# Nanobody variants against a mycobacterial XRE family regulator

A methionine, with a phenylalanine about one helical turn before it and a glutamine about one turn after, lay in the site examined here. The target was an XRE family transcriptional regulator from Mycobacteriaceae, possibly just one domain of it, and the binder was a nanobody (VHH). Every structure and every effect on binding described here was predicted by computer, and none was measured.

Target sequence: MTTTHAPTHAPADFAPIHPGEILLTEFLEPLGITQYRIAKAIGVPARRINEIVHGKRAITADTALRLSRALGLSDMFWVNMQAQYDADIARDHLAARLDAINNMVPINSGD

Starting nanobody: QVKLEESGGGSVQTGGSLRLTCAASGRYFDFYHFGWFRQAPGKEREFVSGISNDGSITGYADSVKGRFTISRDNAKNTVDLQMNSLKPEDTAIYYCAATAIPLGLDRPESFKYWGQGTQVTVSS

This is the structural model for those sequences.
Amino acid sequence: MTTTHAPTHAPADFAPIHPGEILLTEFLEPLGITQYRIAKAIGVPARRINEIVHGKRAITADTALRLSRALGLSDMFWVNMQAQYDADIARDHLAARLDAINNMVPINSGD
Amino acid sequence: QVKLEESGGGSVQTGGSLRLTCAASGRYFDFYHFGWFRQAPGKEREFVSGISNDGSITGYADSVKGRFTISRDNAKNTVDLQMNSLKPEDTAIYYCAATAIPLGLDRPESFKYWGQGTQVTVSS
């Protein structure tokens, strides 16, 4: 039996947003930075940026650090964004399987 | 990508207090910086207060320093503005705003997402 508490993840009506969509709509477009310019600035192929903003490619740690530096963000900004997205996607797929996993490190709760 | 809804507005007498709440729906609340702005009749929208995404940096307009306190609660996905010692000059529509970009947070044009606004009226 699952707990009666609310789930630990976002409500079902808010699908996970790919970090590439955040990059495009929250940074590149408002700052007037083209995909070509950011790719050139961080030394990656333009196709990689294109695939990222279209949600076809994950932001790897290498690319994440480069993007953070180019955009004046903390080194972990894109790393954390991608990790959260991956966890949200995995949680949606695993749902009941996660609920079936018993805690192997019990605290003395008595329940 | 976030939707914002303000609540807690209303009418109070001079010297009174109100607490405004900005409820954010959507994912990734903790990546956004938030600001409170206000617009009085016949005036341009002006900065009131701001808070960084991790809550470590807060800012206030000179006219509200010492009277207003901004806070955020990442568990509830809310940003609050506690307004004490209210004056008739504080009468305005108050807006919550959010942005991922940490630049120019005291300017309305730096914010992408806006709430609908909540009216605050302070009578003599």

Residues were numbered sequentially along each chain, without an antibody numbering scheme. All mutations were in the nanobody, and each variant was built on and compared with the baseline, the best design up to that point. The starting nanobody could not be placed reliably on the target, so its contacts were unknown.

## 1. R27K and A100S

R27K replaced a CDR1 arginine with lysine, and A100S added a hydroxyl to a CDR3 alanine. The pair ranked lower and was dropped. The pose remained uncertain, and the two effects could not be separated.

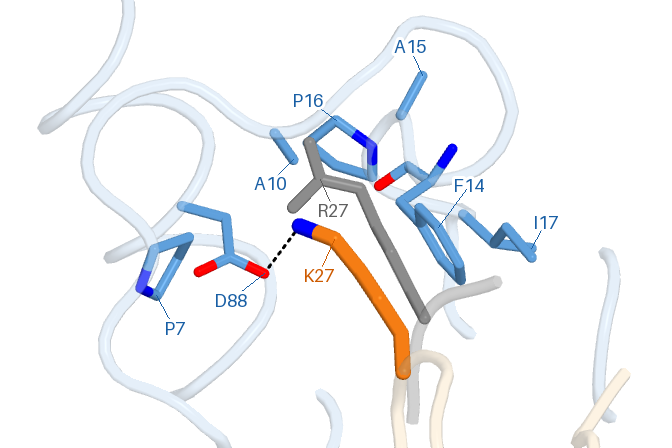
R27K near target F14, P16, I17 and D88, with the old side chain in gray, the new one in orange and target residues in blue. Throughout, dashed lines are the polar contacts of just the one model drawn; the discussion ignores those that don't recur across predictions.

## 2. F111Y

F111 in CDR3, with no known partner, gained a hydroxyl on its ring. Predicted affinity was about the same, and the baseline stayed. The variant had no dependable pose either.

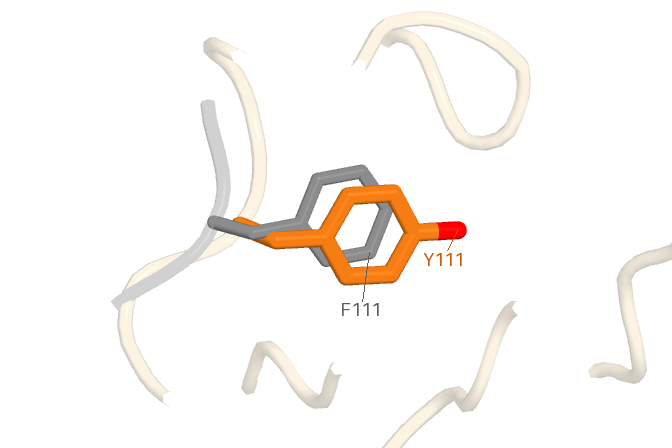
F111Y, with no target residue close enough to be drawn.

## 3. Y113Q

The aromatic Y113 in CDR3 became a smaller, flexible glutamine. This was expected to hurt binding, so tyrosine stayed. Without a trustworthy pose, no contact could explain the loss.

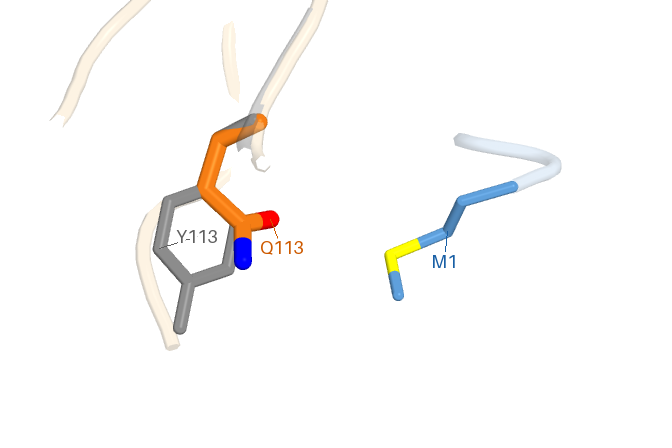
Y113Q and target M1, with the old binder laid onto the new pose.

## 4. K112T

The long, positive K112 in CDR3 gave way to a short, neutral threonine. The variant ranked lower and was set aside. Its placement was unresolved, though lost charge or reach might have mattered.

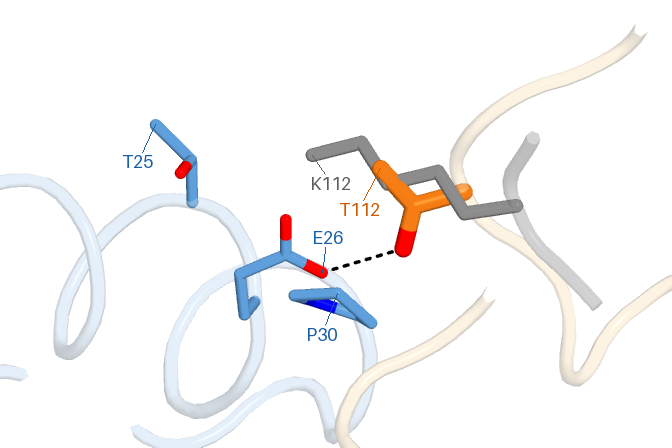
K112T near target T25, E26 and P30.

## 5. Y32S and Y113E

Two tyrosines were replaced together, Y32 in CDR1 by serine and Y113 in CDR3 by glutamate. Predicted affinity fell, and neither mutation was kept. The pose was still unclear, and either could have been responsible.

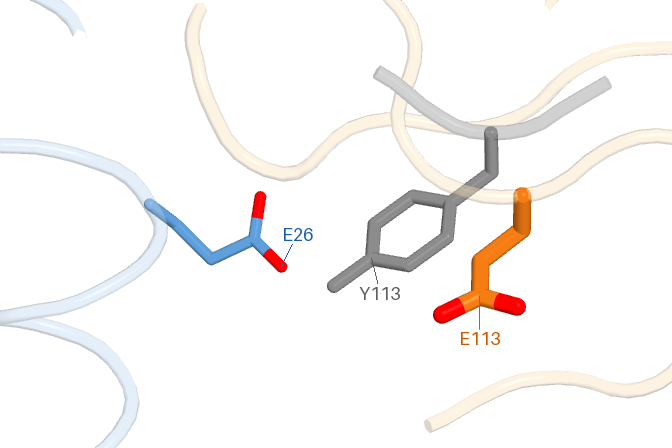
Y113E near target E26.

## 6. Y28E

Y28 in CDR1 exchanged its ring for a negatively charged side chain. The mutation was expected to hurt and was discarded. No reliable contacts emerged to show why.

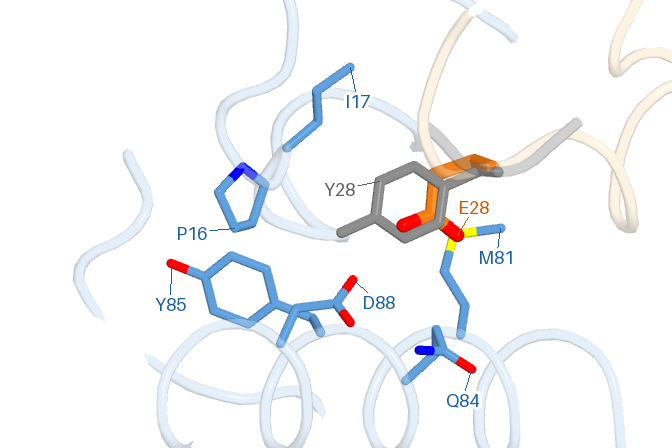
Y28E near target I17, M81, Q84 and D88.

## 7. Y28R

The same tyrosine became a positively charged arginine. This ranked below the baseline, again without a settled pose. Since both charges lost to tyrosine, the position perhaps preferred a neutral ring.

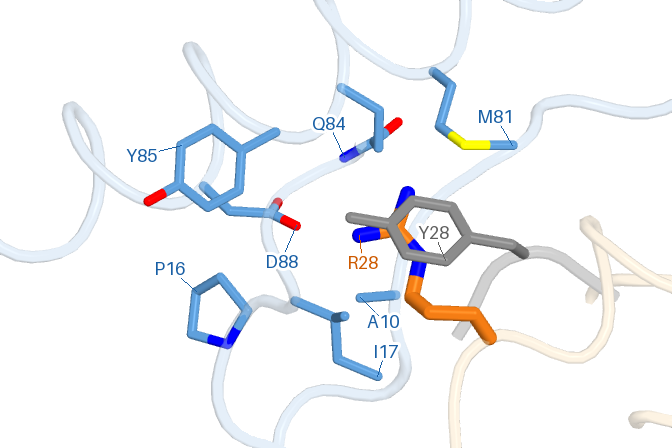
Y28R near target I17, M81, Q84 and D88.

## 8. K112Y

K112 in CDR3 was changed to a bulky, uncharged tyrosine. Predicted affinity was lower, and lysine remained. The pose was undetermined, but both replacements tried here had removed a positive charge, a possible common cause.

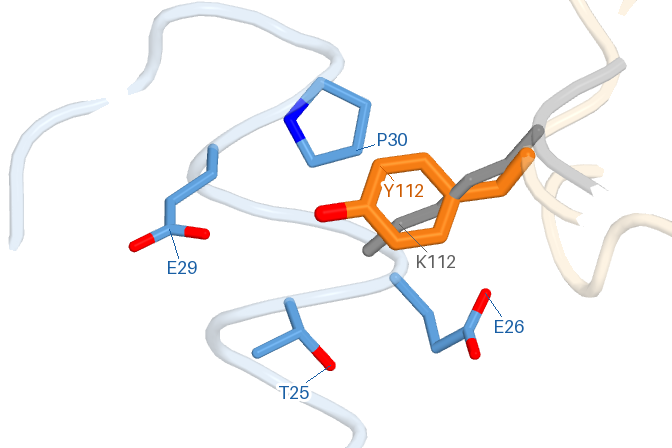
K112Y near target T25, E26, E29 and P30.

## 9. D30E

D30 in CDR1, whose contacts were unknown, was lengthened by a methylene while keeping its charge. The variant ranked higher and became the baseline.

The nanobody now had a credible pose, with E30 just grazing target Q84. The extra reach may have helped, although so faint a contact hardly explained the gain.

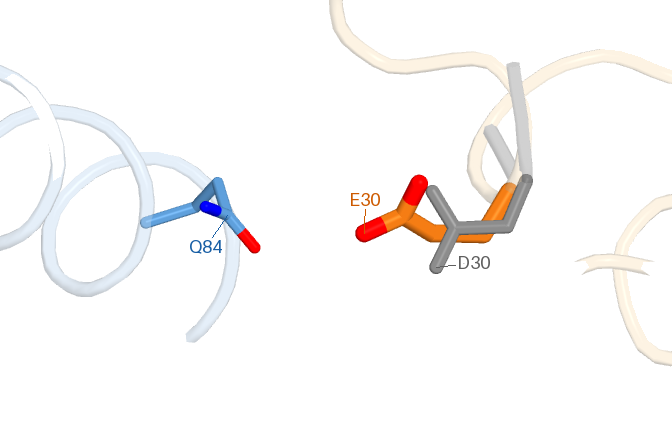
D30E near target Q84.

## 10. S52R and I101L

S52 in CDR2, which had no consistent contact with the target, became arginine. I101 in CDR3, which lay against target E26, F27, P30 and L31, became leucine. Predicted affinity was far higher, and both mutations were carried forward.

R52 found no lasting partner, while L101 rested on target F27 and L31 alone. Leucine branches farther from the backbone than isoleucine and may have suited that hydrophobic patch, but the gain could not be assigned to either mutation.

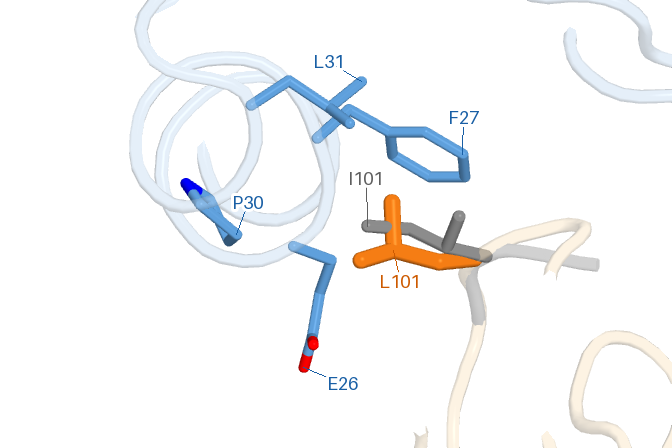
I101L near target E26, F27, P30 and L31.

## 11. L101F

L101, seated against target F27 and L31, was enlarged to phenylalanine. The variant ranked far lower, so leucine stayed.

F101 touched the same residues, and the contacts alone did not account for the drop. A flat, rigid ring probably fitted this patch less well than a branched aliphatic chain.

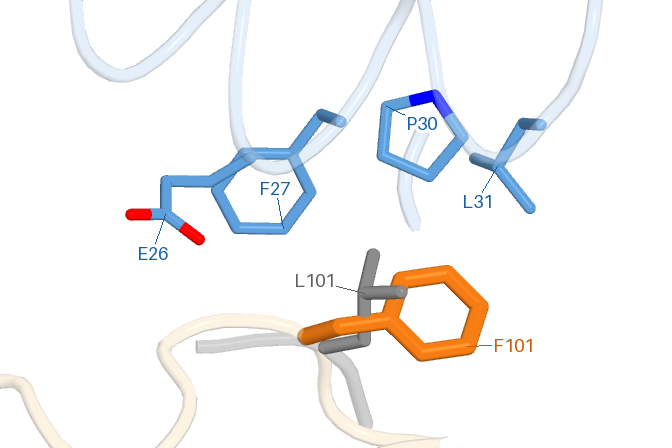
L101F near target E26, F27, P30 and L31.

## 12. Y28N and A100S

Y28 became asparagine and A100 became serine. In the baseline, Y28 hydrogen-bonded to the backbone of target I17 and nestled against I17, I22, M81 and Q84, while A100 touched target E26 and F27. Together the mutations were expected to hurt greatly, and both were dropped.

The nanobody could no longer be placed reliably. Both introduced small polar groups beside nonpolar target surface, a plausible cost, though their shares were unknown.

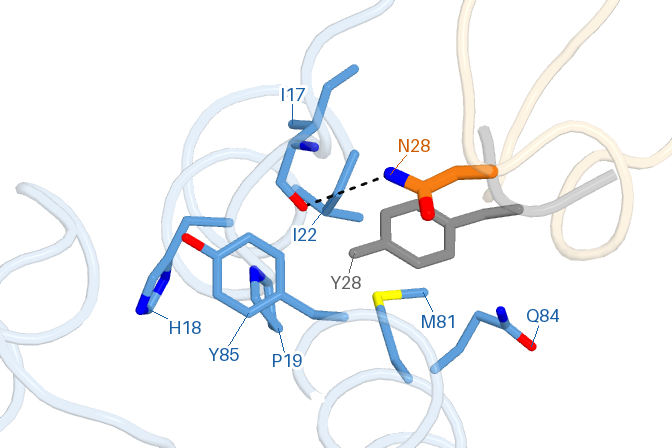
Y28N near target I17, I22, M81 and Q84.

## 13. E30D

E30, in light contact with target Q84, was shortened back to aspartate. Predicted affinity dropped sharply, and glutamate was retained.

D30 had no steady partner, and its neighbors changed as well. Nanobody R27 left target I17 and gained contact with target D88 and a salt bridge to target D92, while nanobody Y28 lost its packing against target I22 and M81. In this baseline, glutamate seemed to help hold CDR1 in position, and the new salt bridge apparently did not make up for the lost packing.

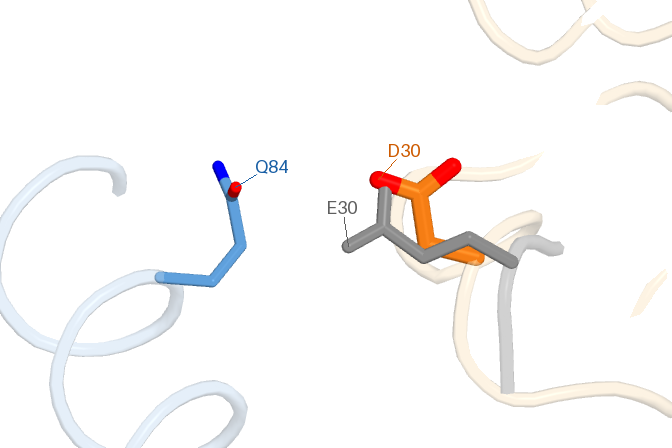
E30D near target Q84.

## 14. Y28R

Arginine was tried at position 28 on the current baseline, replacing the tyrosine that bonded to the target I17 backbone and lay against I17, I22, M81 and Q84. It ranked far lower and was not kept.

The pose became uncertain with this mutation alone. Arginine can donate hydrogen bonds, but its charged end was probably a poor substitute for an aromatic ring among isoleucines and a methionine.

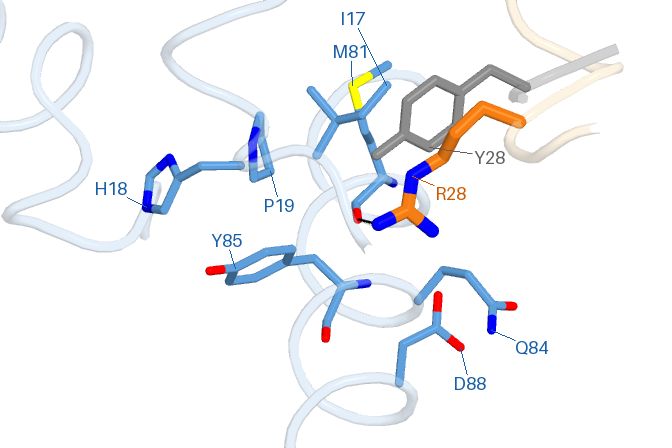
Y28R near target I17, M81, Q84 and D88.

## 15. N53Y

N53 in CDR2, which only brushed target F77, became tyrosine. The mutation was expected to hurt, and asparagine stayed.

Y53 leaned on target F77 and formed a hydrogen bond with target S74. These favorable-looking contacts did not explain the result, though accommodating the larger ring may have carried a cost elsewhere.

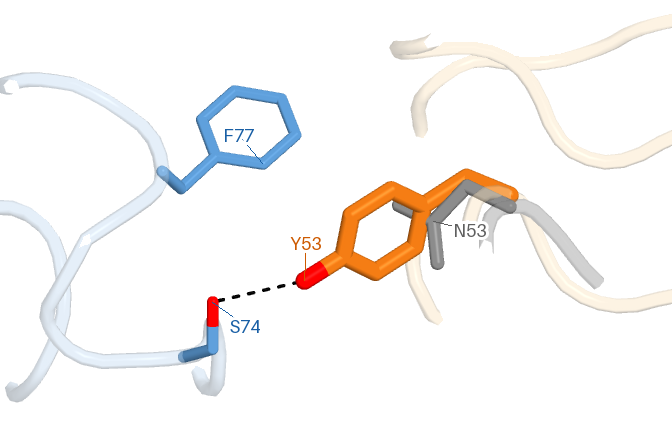
N53Y near target S74 and F77.

## 16. Y28E and P102G

Glutamate replaced Y28, with its bond to the target I17 backbone and its packing against I17, I22, M81 and Q84. Glycine replaced P102 in CDR3, which rested on target L73. Predicted affinity was much lower, and the baseline stood.

No dependable pose remained. A carboxylate would be costly to bury where the tyrosine had been, and glycine would remove both proline's nonpolar ring and its restraint on the loop. Either or both could have caused the loss.

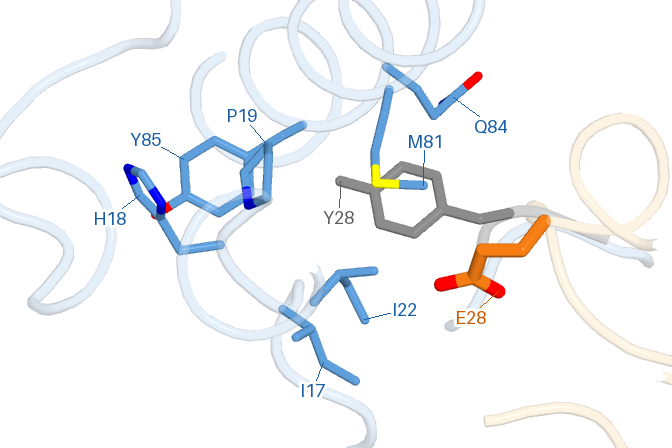
Y28E near target I17, I22, M81 and Q84.

## 17. A100M

A100, whose methyl group sat by target E26 and F27, was extended to methionine. The variant ranked far higher and became the baseline.

M100 kept those contacts and also reached target I22 and M81, the residues against which nanobody Y28 had packed. Its flexible, nonpolar chain probably filled space that alanine had left empty. Nanobody E30 gained a hydrogen bond to target Q84, while the nanobody's Q1 backbone and Y32 lost theirs to target E26. The added packing and the new bond appeared to outweigh those losses.

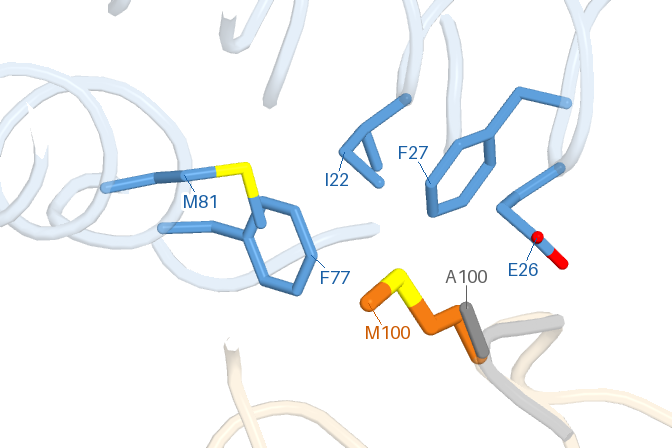
A100M near target I22, E26, F27, F77 and M81.

## 18. E30D and L101I

Two positions returned to their starting residues: E30, now hydrogen-bonded to target Q84, and L101, lying against target F27 and L31. Predicted affinity was essentially unchanged, and the baseline kept E30 and L101.

D30 made no regular contact, while I101 touched the same residues as leucine. The contacts did not explain why this was tolerated when E30D alone had been so costly in variant 13. M100 may have steadied the interface enough to make these details less important, or the two mutations may have offset each other.

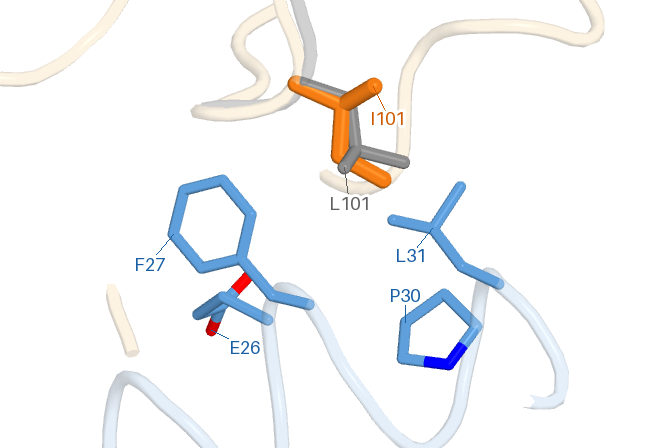
L101I near target E26, F27, P30 and L31.

## 19. L101Y

L101, in contact with target F27 and L31, became tyrosine. The variant ranked lower, so leucine was retained.

Y101 still touched target L31 but no longer met F27. Together with the phenylalanine result, this suggested that the patch suited an aliphatic side chain better than an aromatic one.

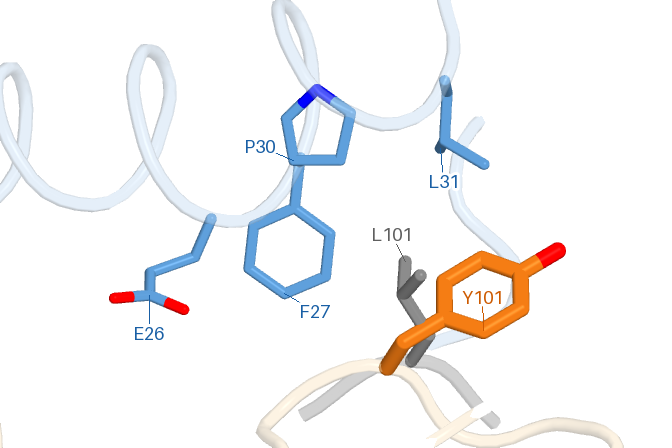
L101Y near target E26, F27, P30 and L31.

## The resulting design

Variant 17 was the best overall, carrying D30E, S52R, A100M and I101L. It ranked far higher than the starting nanobody, and its interface was predicted with confidence.

Final nanobody: QVKLEESGGGSVQTGGSLRLTCAASGRYFEFYHFGWFRQAPGKEREFVSGIRNDGSITGYADSVKGRFTISRDNAKNTVDLQMNSLKPEDTAIYYCAATMLPLGLDRPESFKYWGQGTQVTVSS

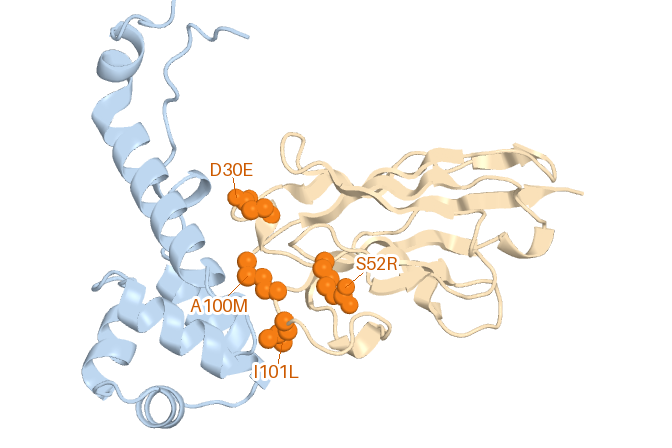
The whole final complex, with the target in pale blue, the nanobody in pale orange and the side chains that differ from the start as orange spheres.

## What the predictions favored at this site

The predictions favored covering the hydrophobic surface around target I17, I22, F27 and M81 with both CDR1 and CDR3. Nanobody position 28 did best as tyrosine, which combined ring packing with a hydrogen bond to the target I17 backbone. Position 100 favored the long, nonpolar methionine, reaching target I22 and M81. Position 101 favored a branched aliphatic residue against target F27 and L31. Nanobody F31 extended the packing to target F77, N80 and M81, and P102 covered target L73, though neither was tested alone.

Polar contacts surrounded this core. Nanobody R27 formed a salt bridge with target D88, bonded to the F14 backbone and lay against P16 and I17. Nanobody K112 paired with target E26 and bonded to the T25 backbone, while Y113 both touched and hydrogen-bonded to E26. Nanobody Q1 rested on target I17 and bonded to E21 and T25. Glutamate was the safer choice at position 30, within reach of target Q84, although its advantage depended on the other mutations present. R52 had no steady target contact, and its contribution remained unknown.

The predictions argued against a charge at nanobody position 28, an aromatic ring at 101, and trading away the lysine at 112 or the tyrosine at 113. They also disfavored tyrosine at 53, despite its added contacts with target S74 and F77.